User: The target is a PEGA domain-containing protein from Streptosporangiaceae: MPSLTIALEEGFSGEQVRILLDGEVVFDQADVRTRMQLGMARMLTVEVSPGTHRIQVQVTPQGEPVEMEIDPATAPVVRVSRDVGGLSISASDAPPRYL

The starting antibody Fv is: VH: QVQLQESGPGLVKPSETLSLTCTVSGGSISSSNAHWGWIRQPPGKGLEWIGSIYNLVLPLYNPSLKSRVTISVDTSKNQFSLKMNSMTAADTAVYYCARVKILVAPGKIKEIEIYFEYWGQGTLVTVSS VL: QSALTQPPSVSGAPGQRVAISCTGSSANIGAGFSVHWYQQLPRTAPKLLIYGGNKRASGVPDRFSGSQSGTSASLVITGLQPEDEADYFCQSFDSDLMAGVFGTGTKVTVL

Co-folded model of the target and the binder:
Amino acid sequence: MPSLTIALEEGFSGEQVRILLDGEVVFDQADVRTRMQLGMARMLTVEVSPGTHRIQVQVTPQGEPVEMEIDPATAPVVRVSRDVGGLSISASDAPPRYL
Amino acid sequence: QVQLQESGPGLVKPSETLSLTCTVSGGSISSSNAHWGWIRQPPGKGLEWIGSIYNLVLPLYNPSLKSRVTISVDTSKNQFSLKMNSMTAADTAVYYCARVKILVAPGKIKEIEIYFEYWGQGTLVTVSS
Amino acid sequence: QSALTQPPSVSGAPGQRVAISCTGSSANIGAGFSVHWYQQLPRTAPKLLIYGGNKRASGVPDRFSGSQSGTSASLVITGLQPEDEADYFCQSFDSDLMAGVFGTGTKVTVL
């Protein structure tokens, strides 16, 4: 089964973060905090079935959730950061095989 | 079965950059769950994780080494590499490449817990003038 | 630097039982992260022995077993054999480093 990596990166200051995978809560933890020397708050993995999955990330108590569809075969890493405008979510593609 | 072999110079001068390559055989470096890493062992001493690259795109490094380490992948050659800047005598060690596995539970999200499934034979790198 | 603590050496006669402790902290073993074990025969690369706390790698005899509880783990070798003479390292994830950390290593001597 392919794996998906979810990196909670910049801008977390001790928030409660919830992650939903295909509508199910798979992560719900307080005190998510970006560590300056790492540039990372959390680095998480989950095994998923092949094909497209929907990821939603929420910060409580306040903030609009973000979501995207992701296929781990083409984009195995999801990056999530937070700034004054709220959460941002993006995918990182696997490198081309010929490089 | 996947096999790994380190290659590169055995001698590096102080302040120079170490460049090592790990060649993967018996499998593809770009498989859908491919993770790869470097570990070192000073002569007669213990093991130190240097860093890993996850999903071919996401490096994570030992914080004590992060400022001078880069891990990269060349899928066309089925290889991954280590560069370490500003070498000193304290960096003299046997360097191992390894296939990294992530410990998983089905359907459960986890911290990336790693273990080192297959190891190369190791290559001694001596830092000396 | 977070390292897992192991005794420097243990010894036993052929056929005996030896145990190797691996002691960590609340940032690693104490946080519930699994312990993995590697065997390093003289002048060779380490080889995966136990992963996930208690699962034997392919080809590893059942006289090797692992367990963990609290902030500690143990590797047990029963029916000790001369070929078991090696260095043994534990390893776990450390949440402060977001990285794998190794134990200090234990030399097993077969008398």

Where do they meet?

Expert: Every structure and binding outcome here is a computer prediction, not a measurement. Numbering is sequential along each chain; antibody residues carry VH or VL, and unprefixed residues are the target's.

CDR-H3 pairs with the target strand running from Arg42 to Glu47. CDR-H2 covers Thr5, Met43, Pro76 and Val77, while CDR-L3 meets the loop bearing Arg35, Leu38 and Met40.

User: VH Asn55 hydrogen-bonds to Thr5 and rests against Pro76 and Val77, and VH Glu111 forms a salt bridge with Arg42. Does VH N55L + E111L give the target a stronger partner?

Expert: No, a far weaker one is predicted. The mutant cannot be placed reliably, so its contacts are unknown. Leucine can supply neither polar interaction, a plausible cause, but this pair does not separate the two effects.

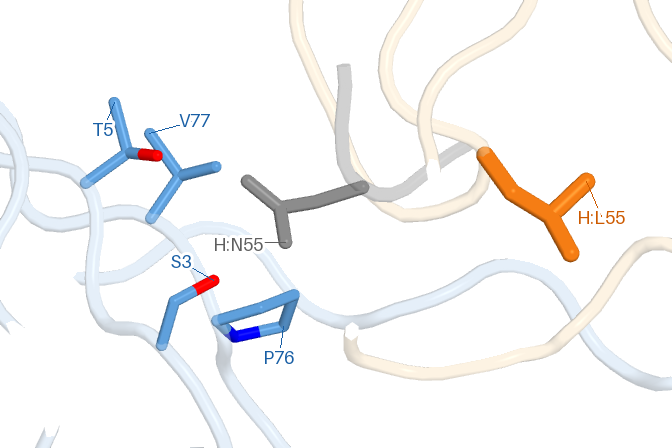
VH N55L overlaid on the starting pose near Thr5, Pro76 and Val77, with the old side chain gray, the new orange and target residues blue. In every panel, a dashed line is a polar contact in that particular model; the text counts only contacts that most of the models share.

User: VH Pro106 only grazes Glu47. True or false: VH P106R and the parent sequence bind about equally?

Expert: True, as modelled. The arginine reaches Met1, and VH Ala105 gains a backbone hydrogen bond with Glu47, without evident benefit. Proline stays.

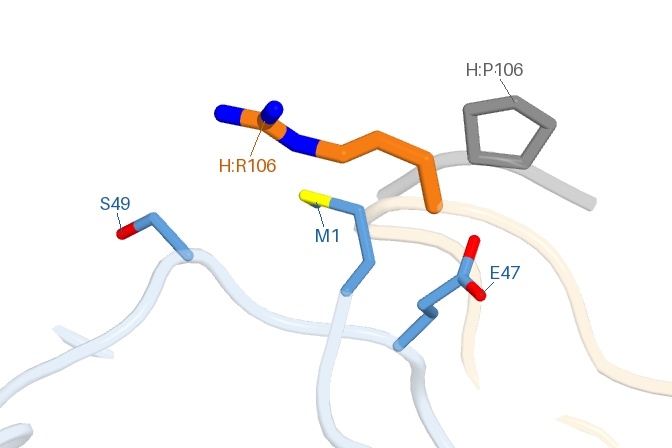
VH P106R beside Met1, Glu47 and Ser49.

User: VH N55G removes the side chain that bonds to Thr5. Would that mature affinity?

Expert: No, predicted affinity stays flat, and asparagine remains. Glycine just brushes Pro76, Val77 and Ala94. However, VH Asn33 now hydrogen-bonds to the Ser3 backbone and VH Val57 meets Ser92, which may compensate.

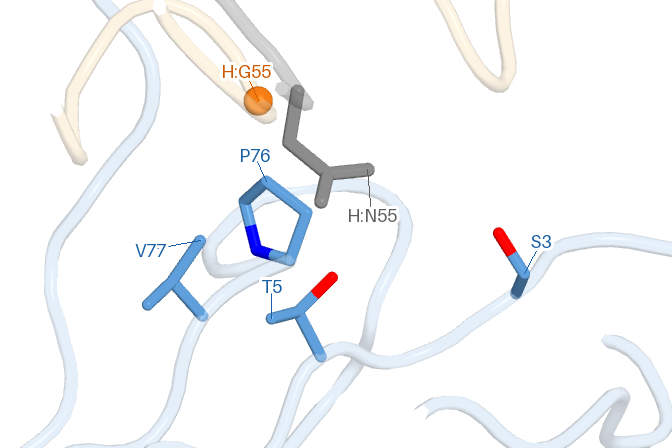
VH N55G with Ser3, Thr5, Pro76 and Val77.

User: VH Tyr54 lies against Met43. Is complex formation favoured or disfavoured by VH Y54P?

Expert: Disfavoured, in the prediction. Proline makes no lasting target contact, although VL Asp96 gains a salt bridge with Arg35. Losing the aromatic ring against methionine, or constraining the CDR-H2 backbone, could explain the decline.

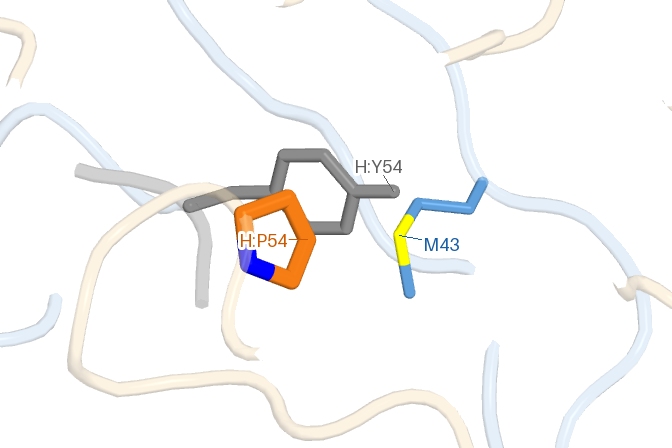
VH Y54P and the target's Met43.

User: VH Val104 touches Glu47. Is it correct that VH V104H outperforms the parent sequence?

Expert: No, computed binding is on par. Histidine touches both Thr45 and Glu47, but the wider contact apparently adds little, so valine stays.

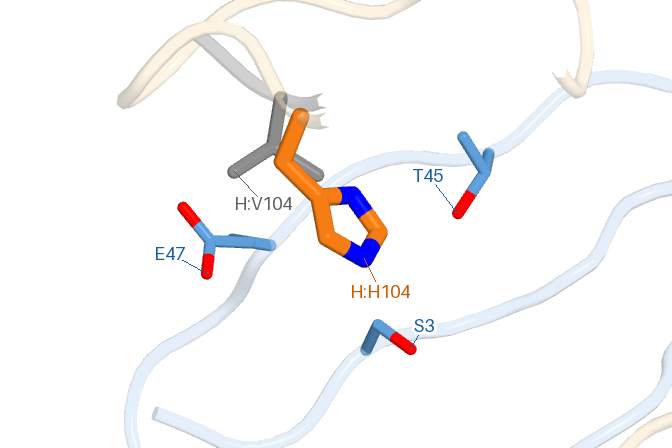
VH V104H near Thr45 and Glu47.

User: VH N55F puts an aromatic ring where asparagine meets Thr5, Pro76 and Val77. Does that make a stronger partner?

Expert: No, a weaker one is expected. Phenylalanine touches all three but cannot hydrogen-bond to Thr5, and VH Val57 loses Val77. Since glycine is tolerated, the trouble is probably nonpolar bulk beside the Thr5 hydroxyl, more than the missing bond alone.

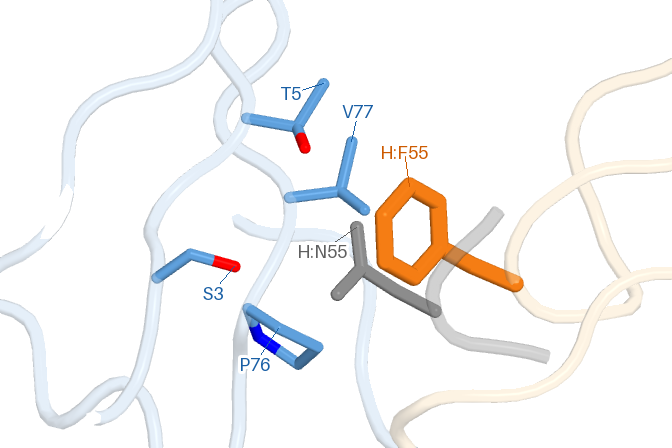
VH N55F among Thr5, Pro76 and Val77.

User: The VL Ser95 backbone bonds to Arg35, and VL Met98 contacts Leu38, Met40, Arg42 and Met43. True or false: VL S95P + M98I leaves binding about equal?

Expert: False; this mutant is predicted to bind better and becomes the parent sequence. Proline has no persistent contact, isoleucine keeps Leu38 and Met40, and VH Leu60 loses Met43. VL Asp96 trades its backbone hydrogen bond to Arg35 for a salt bridge. The two less flexible residues may settle CDR-L3 into a shape suiting that charge pair, though neither can be credited alone.

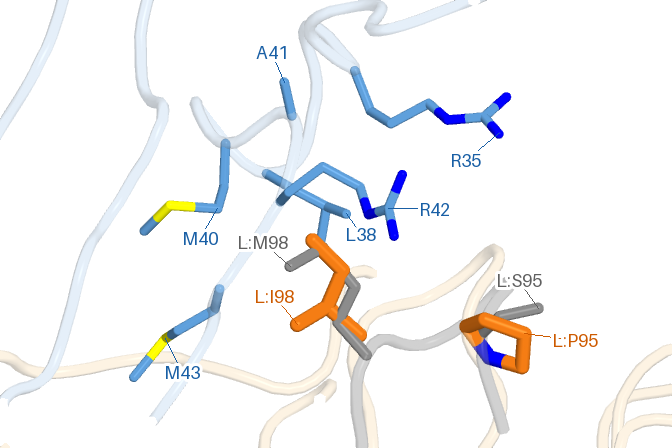
VL S95P + M98I with Arg35, Leu38, Met40, Arg42 and Met43.

User: VH Gly107 makes only glancing contact with Glu47. Is VH G107F an affinity-maturing replacement?

Expert: No, modelled affinity is level, so glycine stays. Phenylalanine lies against Met1 and Val48, and its backbone bonds to that of Glu47. There seems to be room for a ring, but no reward.

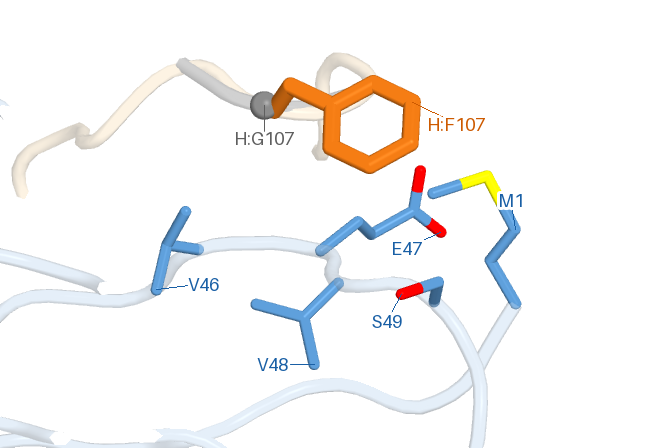
VH G107F beside Met1, Glu47 and Val48.

User: Back at the asparagine facing Thr5, Pro76 and Val77, does VH N55H favour or disfavour the complex?

Expert: It favours the modelled complex and joins the parent sequence. Histidine keeps the Thr5 hydrogen bond and both other contacts, while VL Ile98 picks up Met43. Its polar ring may fill the space better while still satisfying the hydroxyl, though the unchanged partners leave that uncertain.

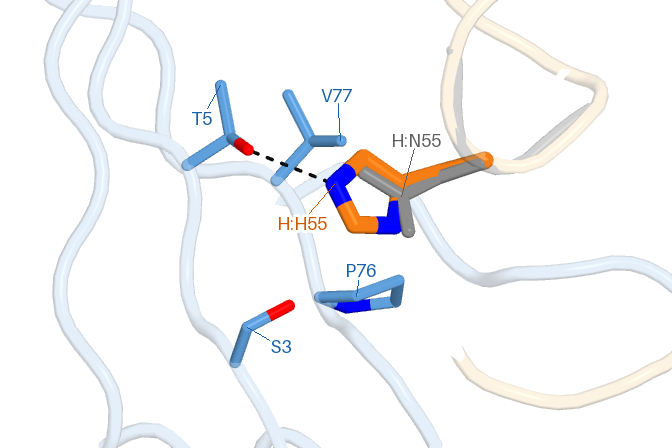
VH N55H with Thr5, Pro76 and Val77.

User: VH Ser30 leans on Arg97 and bonds to it through the backbone. Does VH S30G outperform the parent sequence?

Expert: No, predicted performance is comparable, and serine remains. Glycine loses hold of the target and VL Ile98 leaves Met43, suggesting that these contacts contribute little.

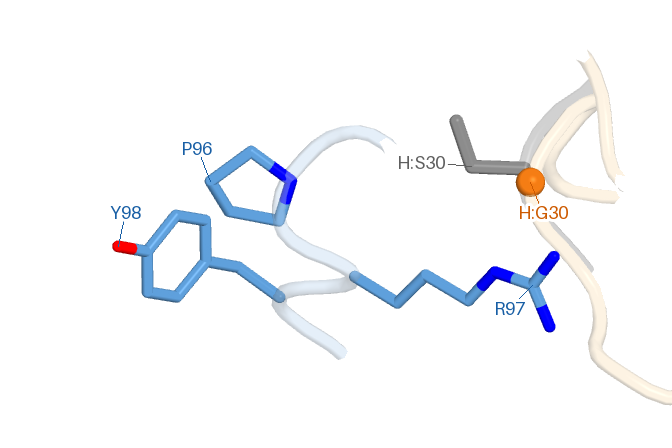
VH S30G near Pro96, Arg97 and Tyr98.

User: VH Ile109 sits on a hydrophobic patch of Val26, Phe27, Leu44 and Val46. Does VH I109V yield a stronger partner?

Expert: No, an equivalent one by prediction, so isoleucine stays. Valine loses only Phe27, and the VH Ser32 backbone gains a bond to Arg97. The shorter side chain probably covers enough of the patch.

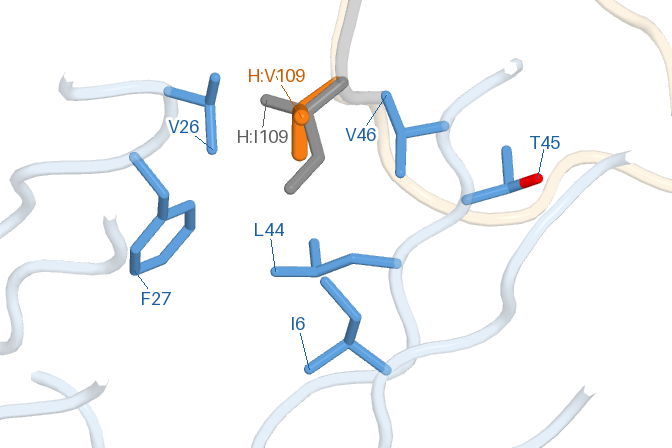
VH I109V with Val26, Phe27, Leu44 and Val46.

User: VH Ile112 rests on Met43, and their backbones hydrogen-bond. True or false: VH I112L binds about as well as the parent sequence?

Expert: False; computed binding improves, and the replacement is carried forward. Leucine keeps both interactions. Elsewhere, VH Ser30 gains contact with Tyr98, VH Leu60 with Met40 and VL Ile98 with Arg35, while VH Tyr54 loses Met43. Moving the side-chain branch away from the backbone may let the wider interface seat better.

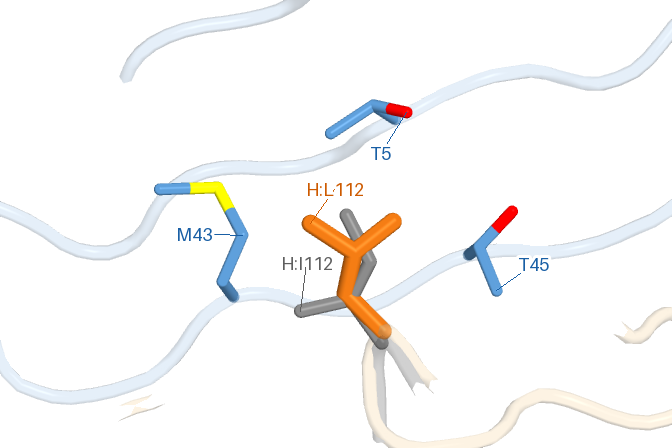
VH I112L beside Thr5, Met43 and Thr45.

User: VL Leu97 scarcely reaches Leu38. Would VL L97A count as affinity maturation?

Expert: No, expected affinity holds steady, and leucine remains. Alanine is similarly peripheral, so side-chain size seems unimportant here. Arg35 gains a salt bridge with VL Asp96, absent in the current parent sequence, but loses contact with VL Ile98.

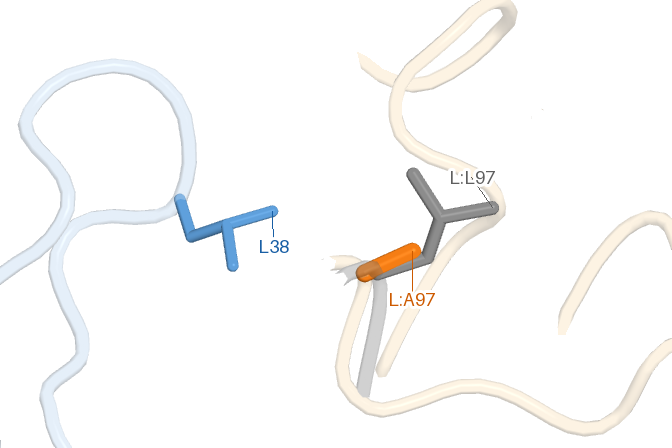
VL L97A and the target's Leu38.

User: VH His55 bonds to Thr5 and touches Pro76 and Val77. Is complex formation favoured or disfavoured by VH H55L?

Expert: Strongly disfavoured, as predicted. Leucine keeps Pro76 and Val77 but loses the Thr5 bond. Among other shifts, VH Ser30 loses its backbone bond with Tyr98 and VH Val57 leaves Ala94. As with phenylalanine, nonpolar bulk probably leaves the Thr5 hydroxyl poorly satisfied.

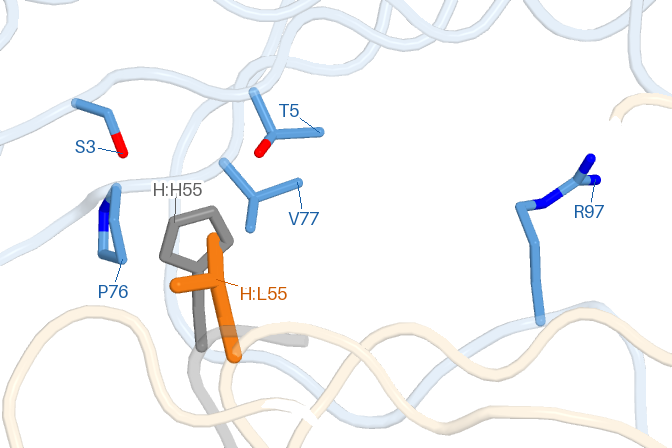
VH H55L with Thr5, Pro76, Val77 and Arg97.

User: In the current parent sequence, VH Gly107 shares a backbone hydrogen bond with Glu47. Is it fair to say VH G107T binds better?

Expert: No, it underperforms in the prediction. Threonine loses that bond and has no stable target contact. Phenylalanine is tolerated in an earlier parent sequence, so size alone is an unlikely cause; branching next to the backbone may distort the loop.

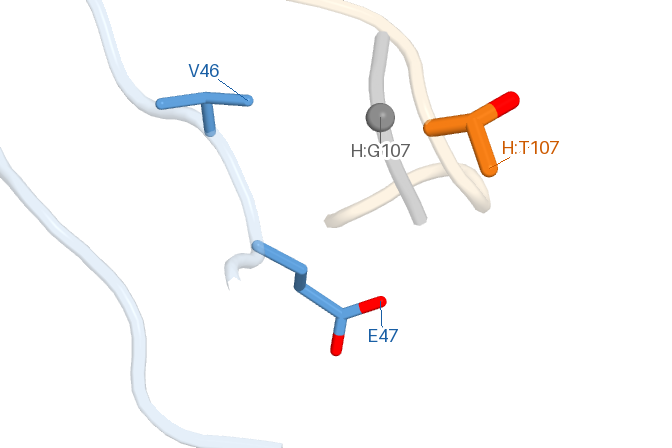
VH G107T near Val46 and Glu47.

User: VH Leu60 touches Met40 and Met43. Does VH L60I give the target a stronger partner?

Expert: No, the modelled partner is equivalent, and leucine stays. Isoleucine keeps Met43 but loses Met40, perhaps offset by a new contact between VH Leu112 and Thr5.

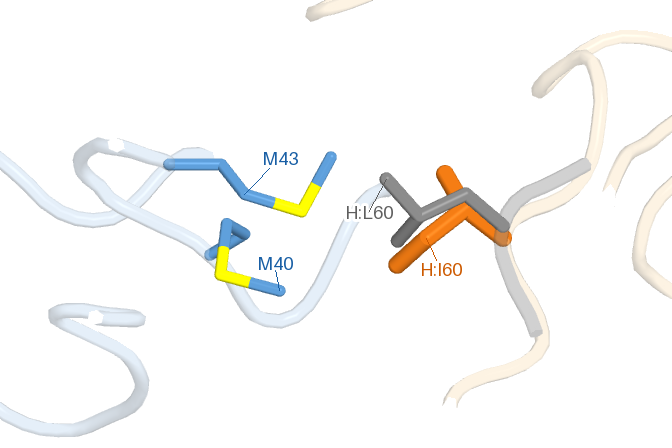
VH L60I beside Met40 and Met43.

User: Which design is best overall?

Expert: The one combining VH N55H + I112L with VL S95P + M98I. It is predicted to bind far better than the start, with a confidently modelled interface.

Its sequence is: VH: QVQLQESGPGLVKPSETLSLTCTVSGGSISSSNAHWGWIRQPPGKGLEWIGSIYHLVLPLYNPSLKSRVTISVDTSKNQFSLKMNSMTAADTAVYYCARVKILVAPGKIKELEIYFEYWGQGTLVTVSS VL: QSALTQPPSVSGAPGQRVAISCTGSSANIGAGFSVHWYQQLPRTAPKLLIYGGNKRASGVPDRFSGSQSGTSASLVITGLQPEDEADYFCQSFDPDLIAGVFGTGTKVTVL

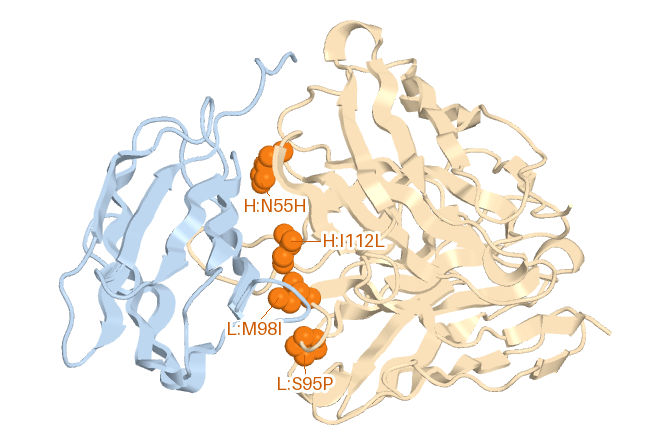
The whole final complex, with the target pale blue, the antibody pale orange and the replaced side chains as orange spheres.

User: What does this target want from a binder?

Expert: The predictions favour a CDR-H3 whose backbone pairs with the target strand: VH Gly107 with Glu47, VH Lys110 with Thr45, and VH Leu112, preferred over isoleucine, with Met43. Alongside, isoleucine or valine at VH 109 covers the hydrophobic patch. VH Glu111 pairs with Arg42, though its contribution is never isolated.

At VH 55, they favour histidine, which combines packing with a hydrogen bond to Thr5. Aliphatic side chains at VH 58, VH 60 and VL 98 surround Met43, and VL Pro95 and VL Ile98 are favoured as a pair beside the Arg35 loop.

They argue against leucine or phenylalanine at VH 55, proline at VH 54 and threonine at VH 107. Larger side chains that merely add contacts around Met1 and Glu47 bring no predicted gain.